The starting design is a 118-residue nanobody that, as modelled, lays its CDR2 and part of its framework against the target's helices while CDR3 reaches into the neighbouring loops. The target is a gamma-glutamylcyclotransferase AIG2-like domain-containing protein from Cyanobacteriota. Every structure and binding outcome here is a computed prediction, not a measurement.

Target: MSSDALCYLFVYGTLKPGERAFASLCEPFAIAAQPAQTIGRLYHLSLGYPAMTTEPGWVQGVLLTLGNTDALVAIDAFEEYYSDRPQSSEYQRSLQTIYDLNQCRLERAWVYTMSLEQVNSSGGLWLPQGYWTEALIL

Starting nanobody: QVQLVESGGGLVQPGGSLRLSCAASGFTLEDYIVNWYRQVPGQGLEWVTSIFRGGKTVYADSVKGRFTVSRDNPKSTVSLQMNSLKPEDTGVYYCMAMTRSPYAPTHWGQGTQVTVSS

Co-folded model of the target and the binder:
């Protein structure tokens, strides 16, 4: 392993363990994974994948500990996040407090979010339980 | 018929080069992320590199500077140029194509053997 610092990422959709993108984008870098939640609202988009906003609410997901920051380069490309062109990005990436299932603070982690405006224009349907899995669309 | 097929594997001496190809038939790779994995004897699958729909590439530390992945969307192919090969690069190499959307299925190739031995 290189001397890169640890990286924390909260995932709630296709990047979660057991979902379609985990094995290629997260698993090669993952040191740890645990159930977690964060503040926001979760939506299912018409193209079949989810997005969360920073609106009040709870989003259920997984806190990943990643062994180096090259993981974020790959995941940014997957999420179409361009740090130099945020207005051209599909998702934004920012740090947010992550909690365990008892709402106790675990860590600050990167989270990919959308604005509510973009969620609405992408056909977003609110998920009141704050939980997404691919089985919801099958 | 929809399939993804690797080719270009073989036996090569340490320090040599190989060029692998991954070709799609029955679908186009243009909207897909293409991943290369390898399976080394006695170990599970190891991610090697990814190339994204916009051409961005990412490499595992063990292959950076030696391997180059590229795509040719009109031909629905992805190539993996492997230079300065080492015995630890020996394994079965698989390509896998996926999109972000669960509505598009993932596709795996059958694998191609690469053996690096003196």
């Amino acid at each position: 392993m290189s001397s890169d610092a640890l990286c924390y990422l909260f995932v709630y959709g296709t990047l979660k363990p057991g979902e379609r993108a985990f094995a290629s984008l997260c698993e090669p870098f993952a040191i740890a994974a645990q159930p977690a939640q964060t503040i926001g609202r979760l939506y299912h988009l018409s193209l079949g994948y989810p997005a969360m906003t920073t609106e009040p609410g709870w989003v259920q997901g997984v806190l990943l500990t990643l062994g180096n920051t090259d993981a974020l380069v790959a995941i940014d490309a997957f999420e179409e996040y361009y740090s130099d062109r945020p207005q051209s990005s599909e998702y934004q990436r920012s740090l947010q407090t992550i909690y365990d299932l008892n709402q106790c603070r675990l860590e600050r982690a990167w989270v990919y979010t959308m604005s509510l405006e973009q969620v609405n224009s992408s056909g977003g349907l609110w998920l009141p339980q704050g939980y997404w899995t691919e089985a919801l669309i099958l | 018929q929809v399939q993804l097929v690797e080719s270009g594997g073989g036996l090569v001496q340490p320090g040599g080069s190989l060029r692998l190809s991954c070709a799609a038939s029955g679908f186009t790779l243009e909207d897909y992320i293409v991943n290369w994995y390898r399976q080394v004897p006695g170990q599970g699958l190891e991610w090697v590199t990814s190339i994204f729909r916009g051409g961005k590439t990412v490499y595992a530390d063990s292959v950076k500077g030696r391997f180059t992945v590229s795509r040719d969307n009109p031909k629905s192919t992805v190539s993996l140029q492997m230079n300065s090969l080492k015995p630890e690069d020996t394994g079965v190499y698989y390509c896998m194509a996926m999109t972000r959307s669960p509505y598009a299925p993932t596709h795996w190739g059958q694998g191609t053997q690469v053996t690096v031995s003196s």

Numbering runs sequentially along each chain, with no antibody scheme. The binder's Ile33 and Phe52 meet a hydrophobic patch around target Phe78. In CDR3, Arg100 forms salt bridges with target Glu80 and Glu90, while the nearby backbone hydrogen-bonds to target Arg20. Each candidate is compared with the baseline, the best design so far.

## Candidate 1: N35S/P105W

N35S/P105W ranks lower than the starting design. Framework Asn35 only grazes target Ser24, as CDR3's Pro105 does target Arg20. With a smaller serine and a bulky tryptophan, the nanobody cannot be placed reliably, and such light contacts do not explain why.

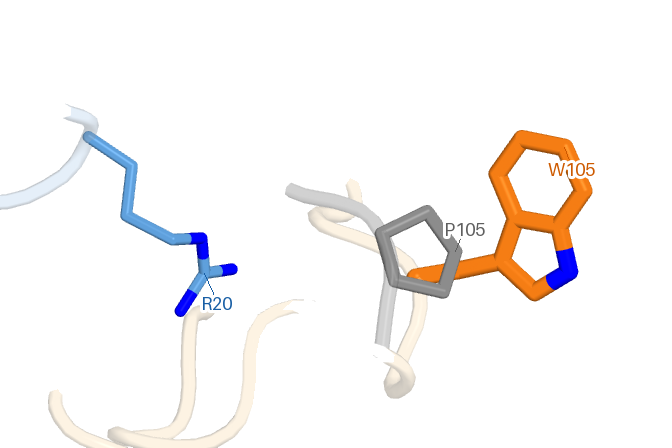
P105W near Arg20, with the old side chain gray, the new one orange and the target blue. These views use one predicted model apiece and draw its polar contacts as dashes; a bond that most other predictions lack is treated as absent in the text.

## Candidate 2: S101R/P102A

Predicted affinity falls with S101R/P102A. In the baseline, Ser101 hydrogen-bonds to the backbone of target Leu47, and Pro102 nestles among target residues including Gly48, Trp132 and Ile137. The candidate has no dependable pose. Arginine may crowd the loop, or alanine may leave a gap.

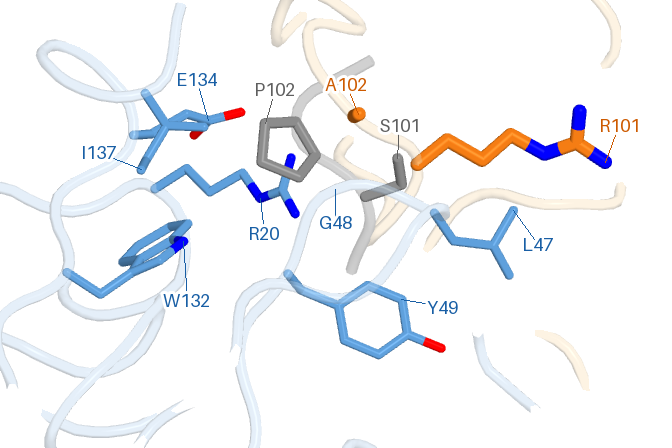
S101R/P102A among target Arg20, Leu47, Gly48 and Trp132.

## Candidate 3: S101N/Y103H

S101N/Y103H underperforms in silico. It replaces the same serine along with Tyr103, whose ring rests against target Leu47, Gly48 and Ile137. The smaller, more polar histidine might cover that surface less well, but the pose is uncertain and neither substitution is isolated.

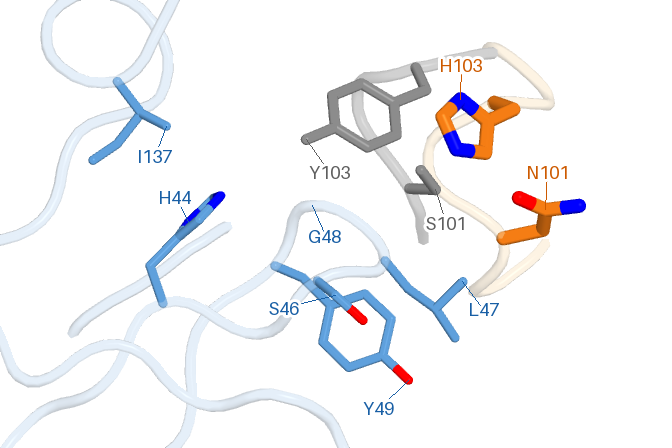
S101N/Y103H beside target His44, Leu47, Gly48 and Ile137.

## Candidate 4: R100K/P102V

With R100K/P102V, predicted affinity rises sharply, and this becomes the baseline. Lys100 keeps arginine's contacts with target Tyr49 and Phe78 and its salt bridge to Glu90, though in this model it gives up the hydrogen bonds and the Glu80 bridge.

Val102 occupies proline's site by target Trp132, reaches Leu138 and makes a backbone-to-backbone hydrogen bond with Gly48. Binder Tyr103 also gains a hydrogen bond to target His44. Valine has the backbone NH that proline lacks, which may help seat the loop, although the credit belongs to the pair.

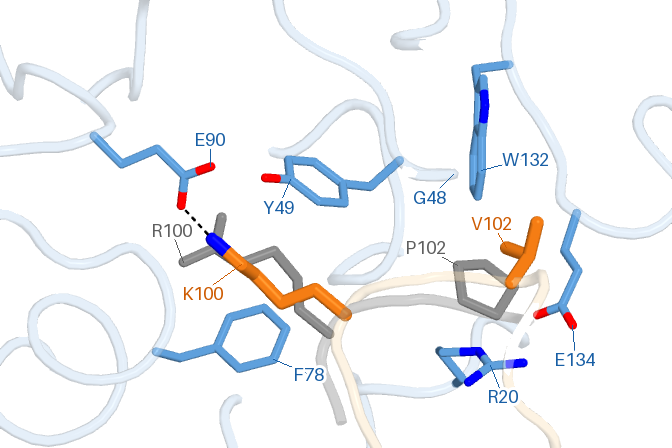
R100K/P102V with target Gly48, Tyr49, Phe78, Glu90 and Trp132.

## Candidate 5: I33M/A104L

I33M/A104L is computed to be favorable, and both substitutions carry forward. Met33 in CDR1 still leans on target Phe78, and Leu104 retains the backbone hydrogen bond to target Arg20. Flexible methionine may fit the aromatic ring better than branched isoleucine, but the unchanged contacts leave the gain unexplained.

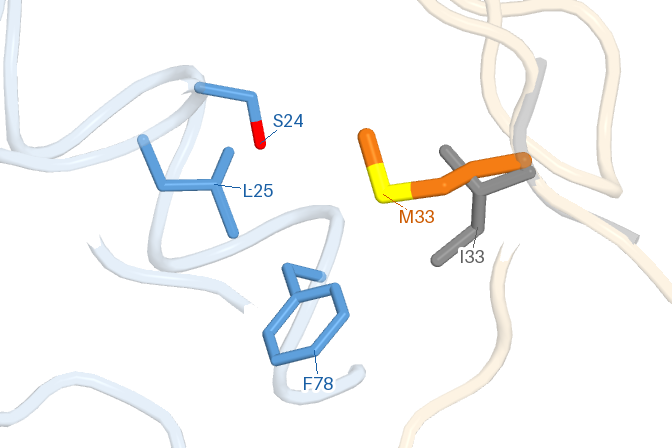
I33M near target Ser24, Leu25 and Phe78.

## Candidate 6: T99Y

T99Y is predicted to destabilize the complex. Either residue bonds to target Arg20 through its backbone, so the large ring adds no contact of its own. Elsewhere, binder Ser101 settles against target Gly48 and binder Trp47 leaves target Ser24. Neither shift clearly accounts for the decline.

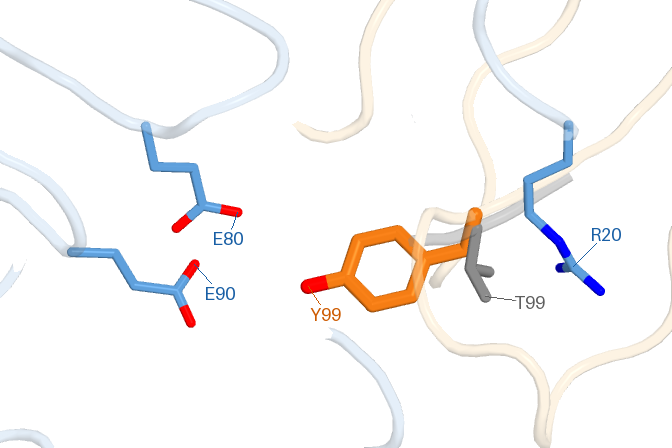
T99Y with target Arg20, Glu80 and Glu90.

## Candidate 7: F52T

F52T ranks far higher and joins the baseline. Phe52 in CDR2 touches target Leu25, Ala74, Ala77 and Phe78, whereas threonine keeps only Ala77.

Its neighbours rearrange, however. Binder Met33 reaches target Ala77, framework Trp47 trades target Ser24 and Pro28 for Asp70 and Val73, and binder Val58 leaves target Ala74. The bulky ring may have been propping the nanobody away from a better fit on this helix. A residue with many contacts can still be worth shrinking.

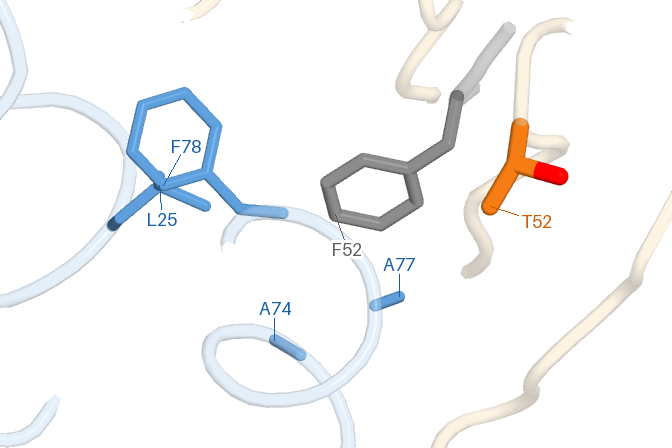
F52T facing target Leu25, Ala74, Ala77 and Phe78.

## Candidate 8: K100A/S101P

Predicted affinity falls steeply with K100A/S101P. In the current baseline, Lys100 lies along target Tyr49, Phe78 and Tyr91 and pairs with both Glu80 and Glu90. Alanine has neither the reach nor the charge for this, while proline removes Ser101's hydroxyl and constrains the backbone. No reliable pose emerges, and either change could be responsible.

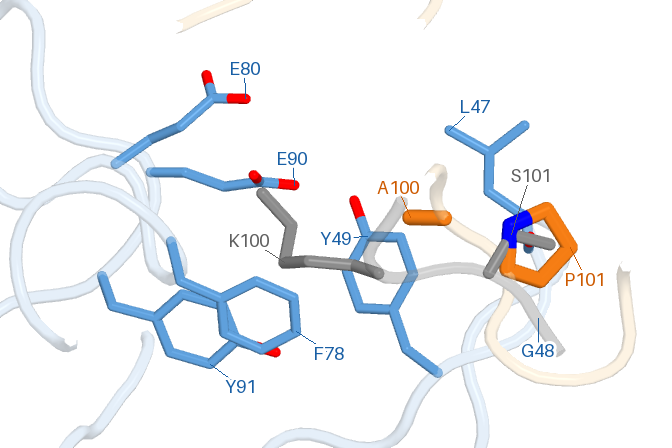
K100A/S101P laid onto the earlier design's pose, near target Leu47, Tyr49, Glu80 and Glu90.

## Candidate 9: M98I/K100F

M98I/K100F ranks far lower. Ile98 keeps methionine's contacts with target Ala21 and Phe78 but loses Leu25. Phe100 sits among the same target aromatics as lysine, yet presses an uncharged ring against Glu79, Glu80 and Glu90. Leaving those acids without a positive partner is a likely cost.

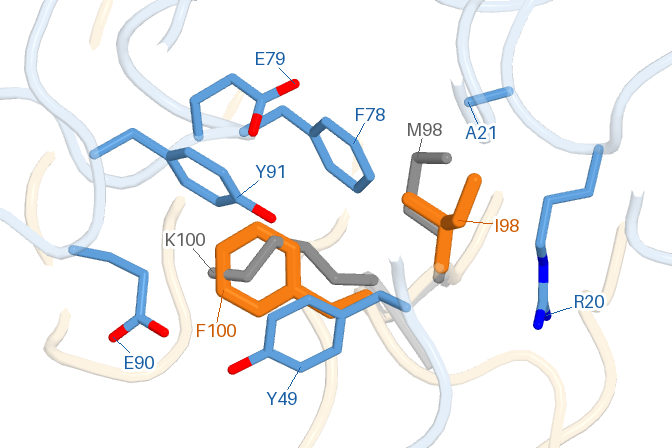
M98I/K100F among target Ala21, Tyr49, Phe78, Glu90 and Tyr91.

## Candidate 10: M98I/S101N

M98I/S101N leaves predicted affinity about level, so the baseline stays. Ile98 again loses target Leu25, and Asn101 touches target Leu47 without serine's hydrogen bond. The binder also loses Lys100's bridge to Glu80 and Val102's bond to Gly48. New hydrogen bonds, from binder Thr99 to target Arg20 and from Lys100 to the backbone of target Phe78, may compensate.

Because M98I is tolerated here, K100F looks like the main liability in the previous candidate.

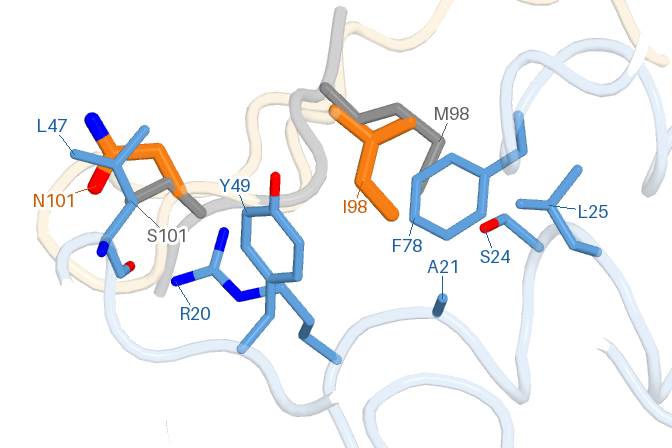
M98I/S101N with target Ala21, Leu25, Leu47 and Phe78.

## Candidate 11: M98Y/S101M

M98Y/S101M is computed to be strongly unfavorable. Tyr98 exchanges target Leu25 for Arg20, and Met101 drops the bond to target Leu47, merely brushing Arg20. Binder Lys100 loses target Glu80 and Tyr91, and Val102 loses its backbone bond to target Gly48. Together, the larger side chains appear to unseat CDR3.

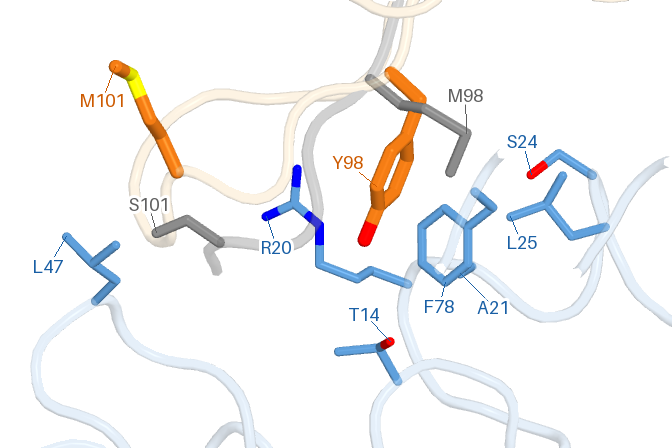
M98Y/S101M near target Arg20, Ala21, Leu25 and Leu47.

## Candidate 12: S101L

S101L alone underperforms in silico. Leucine rests against target Leu47, but its side chain cannot hydrogen-bond to that residue's backbone as serine does. Next door, Lys100 again parts from target Glu80 and Tyr91. A small polar residue seems to position this loop better than a greasy one.

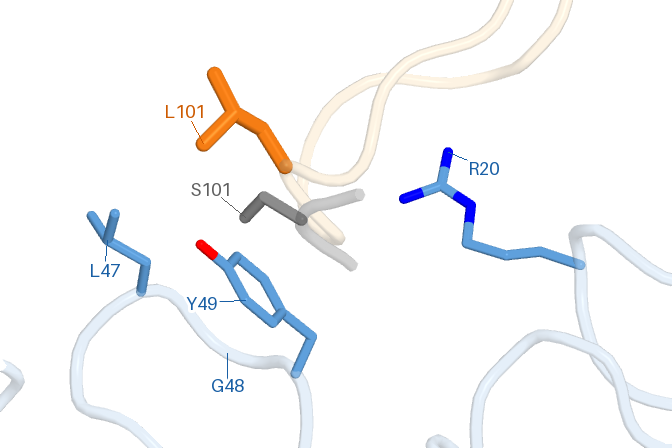
S101L beside target Arg20, Leu47, Gly48 and Tyr49.

## Candidate 13: Y59L/S101L

Y59L/S101L ranks below the baseline. Position 59 in CDR2 only skims the target near Val73 with either side chain. Leu101 gains a backbone hydrogen bond to target Arg20, but the loop loses its bonds to target Leu47 and Gly48 and its bridge to Glu80. The result resembles S101L alone, with no sign of rescue by Y59L.

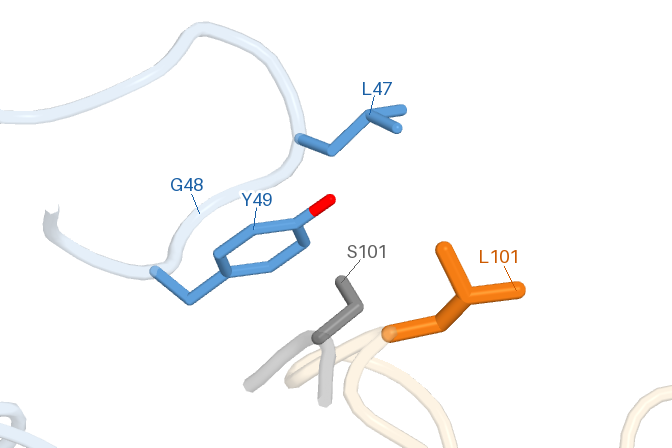
S101L with target Leu47, Gly48 and Tyr49.

## Candidate 14: L104I

L104I is computed to be roughly neutral and is not kept. Both isomers hydrogen-bond to target Arg20 through the backbone, which probably explains why side-chain branching matters little.

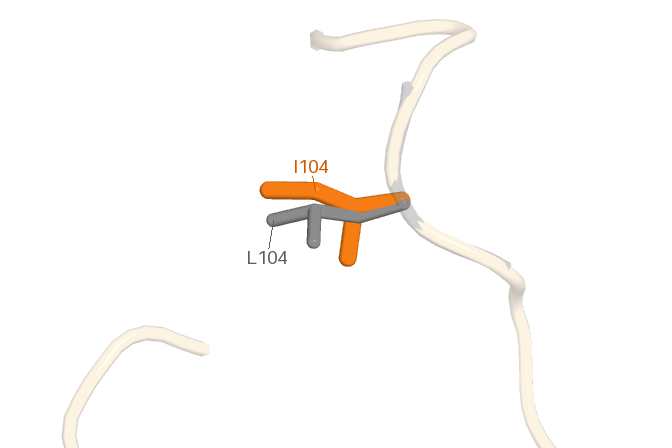
L104I, with no target residue close enough to be drawn.

## Candidate 15: Y103R

Y103R lowers predicted affinity. Tyrosine hydrogen-bonds to target His44 and covers Leu47, Gly48 and Leu138, while arginine finds no lasting partner. The loop's Glu80 bridge and backbone bond to Gly48 disappear too. This largely nonpolar patch of the target seems to suit a flat ring with a polar tip better than a flexible, charged chain.

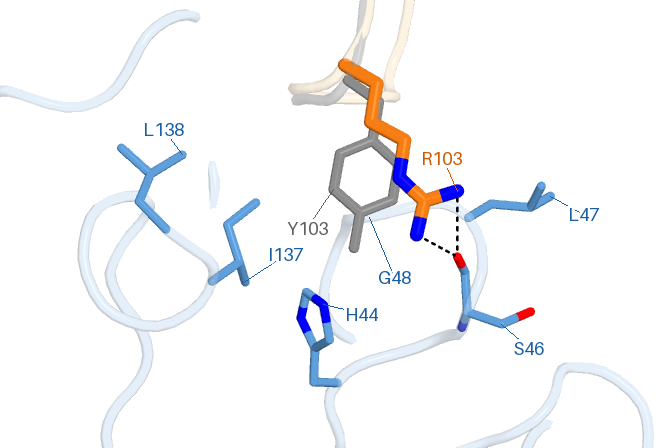
Y103R near target His44, Leu47, Gly48 and Leu138.

## Candidate 16: Y103L/P105Q

Y103L/P105Q is predicted to destabilize the complex. Leu103 makes only glancing contact with target Leu47, and Gln105, like proline, hardly meets target Arg20. Binder Lys100 loses its bridge to target Glu80. Hydrophobicity alone apparently cannot replace tyrosine, though P105Q may contribute.

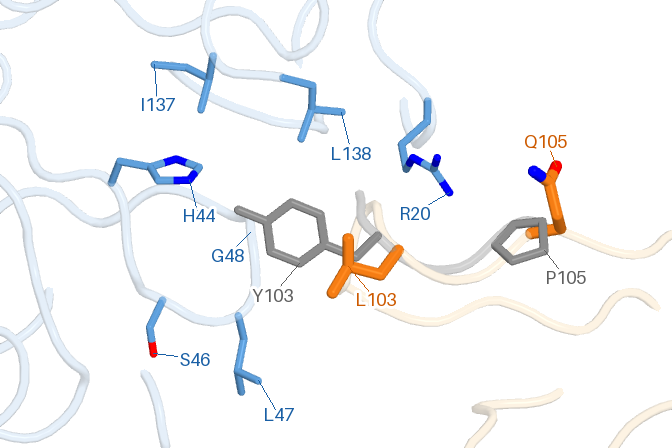
Y103L/P105Q with target Arg20, His44, Leu47 and Leu138.

## What the predictions favor

The best design is candidate 7, which carries I33M/F52T/R100K/P102V/A104L and ranks far above the start, with a confidently predicted interface.

Final nanobody: QVQLVESGGGLVQPGGSLRLSCAASGFTLEDYMVNWYRQVPGQGLEWVTSITRGGKTVYADSVKGRFTVSRDNPKSTVSLQMNSLKPEDTGVYYCMAMTKSVYLPTHWGQGTQVTVSS

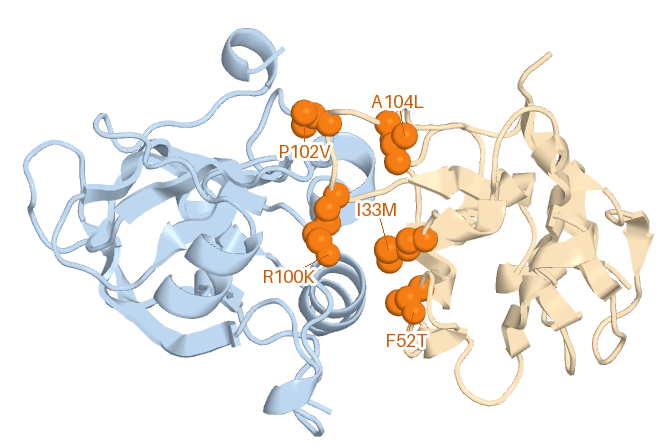
The whole final complex, with the target pale blue, the binder pale orange and side chains that differ from the start as orange spheres.

In CDR3, the predictions favor a long, positively charged side chain at position 100, able to lie along the target's aromatics and reach Glu90 and Glu80. They favor a small polar residue at 101, where serine bonds to the backbone of target Leu47, and tyrosine at 103 to cover Leu47 and reach His44. Valine at 102, introduced together with Lys100, fills the site by target Trp132 and pairs its backbone with Gly48. Position 104 accepts leucine or isoleucine.

Against the helices, the favored design has a small threonine at 52, with binder Met33, Trp47, Val58 and Met98 supplying hydrophobic contact. The models argue against tyrosine at 99, an uncharged residue at 100, bulky hydrophobic residues at 101 and giving up Tyr103, although the evidence at 100 comes only from paired substitutions.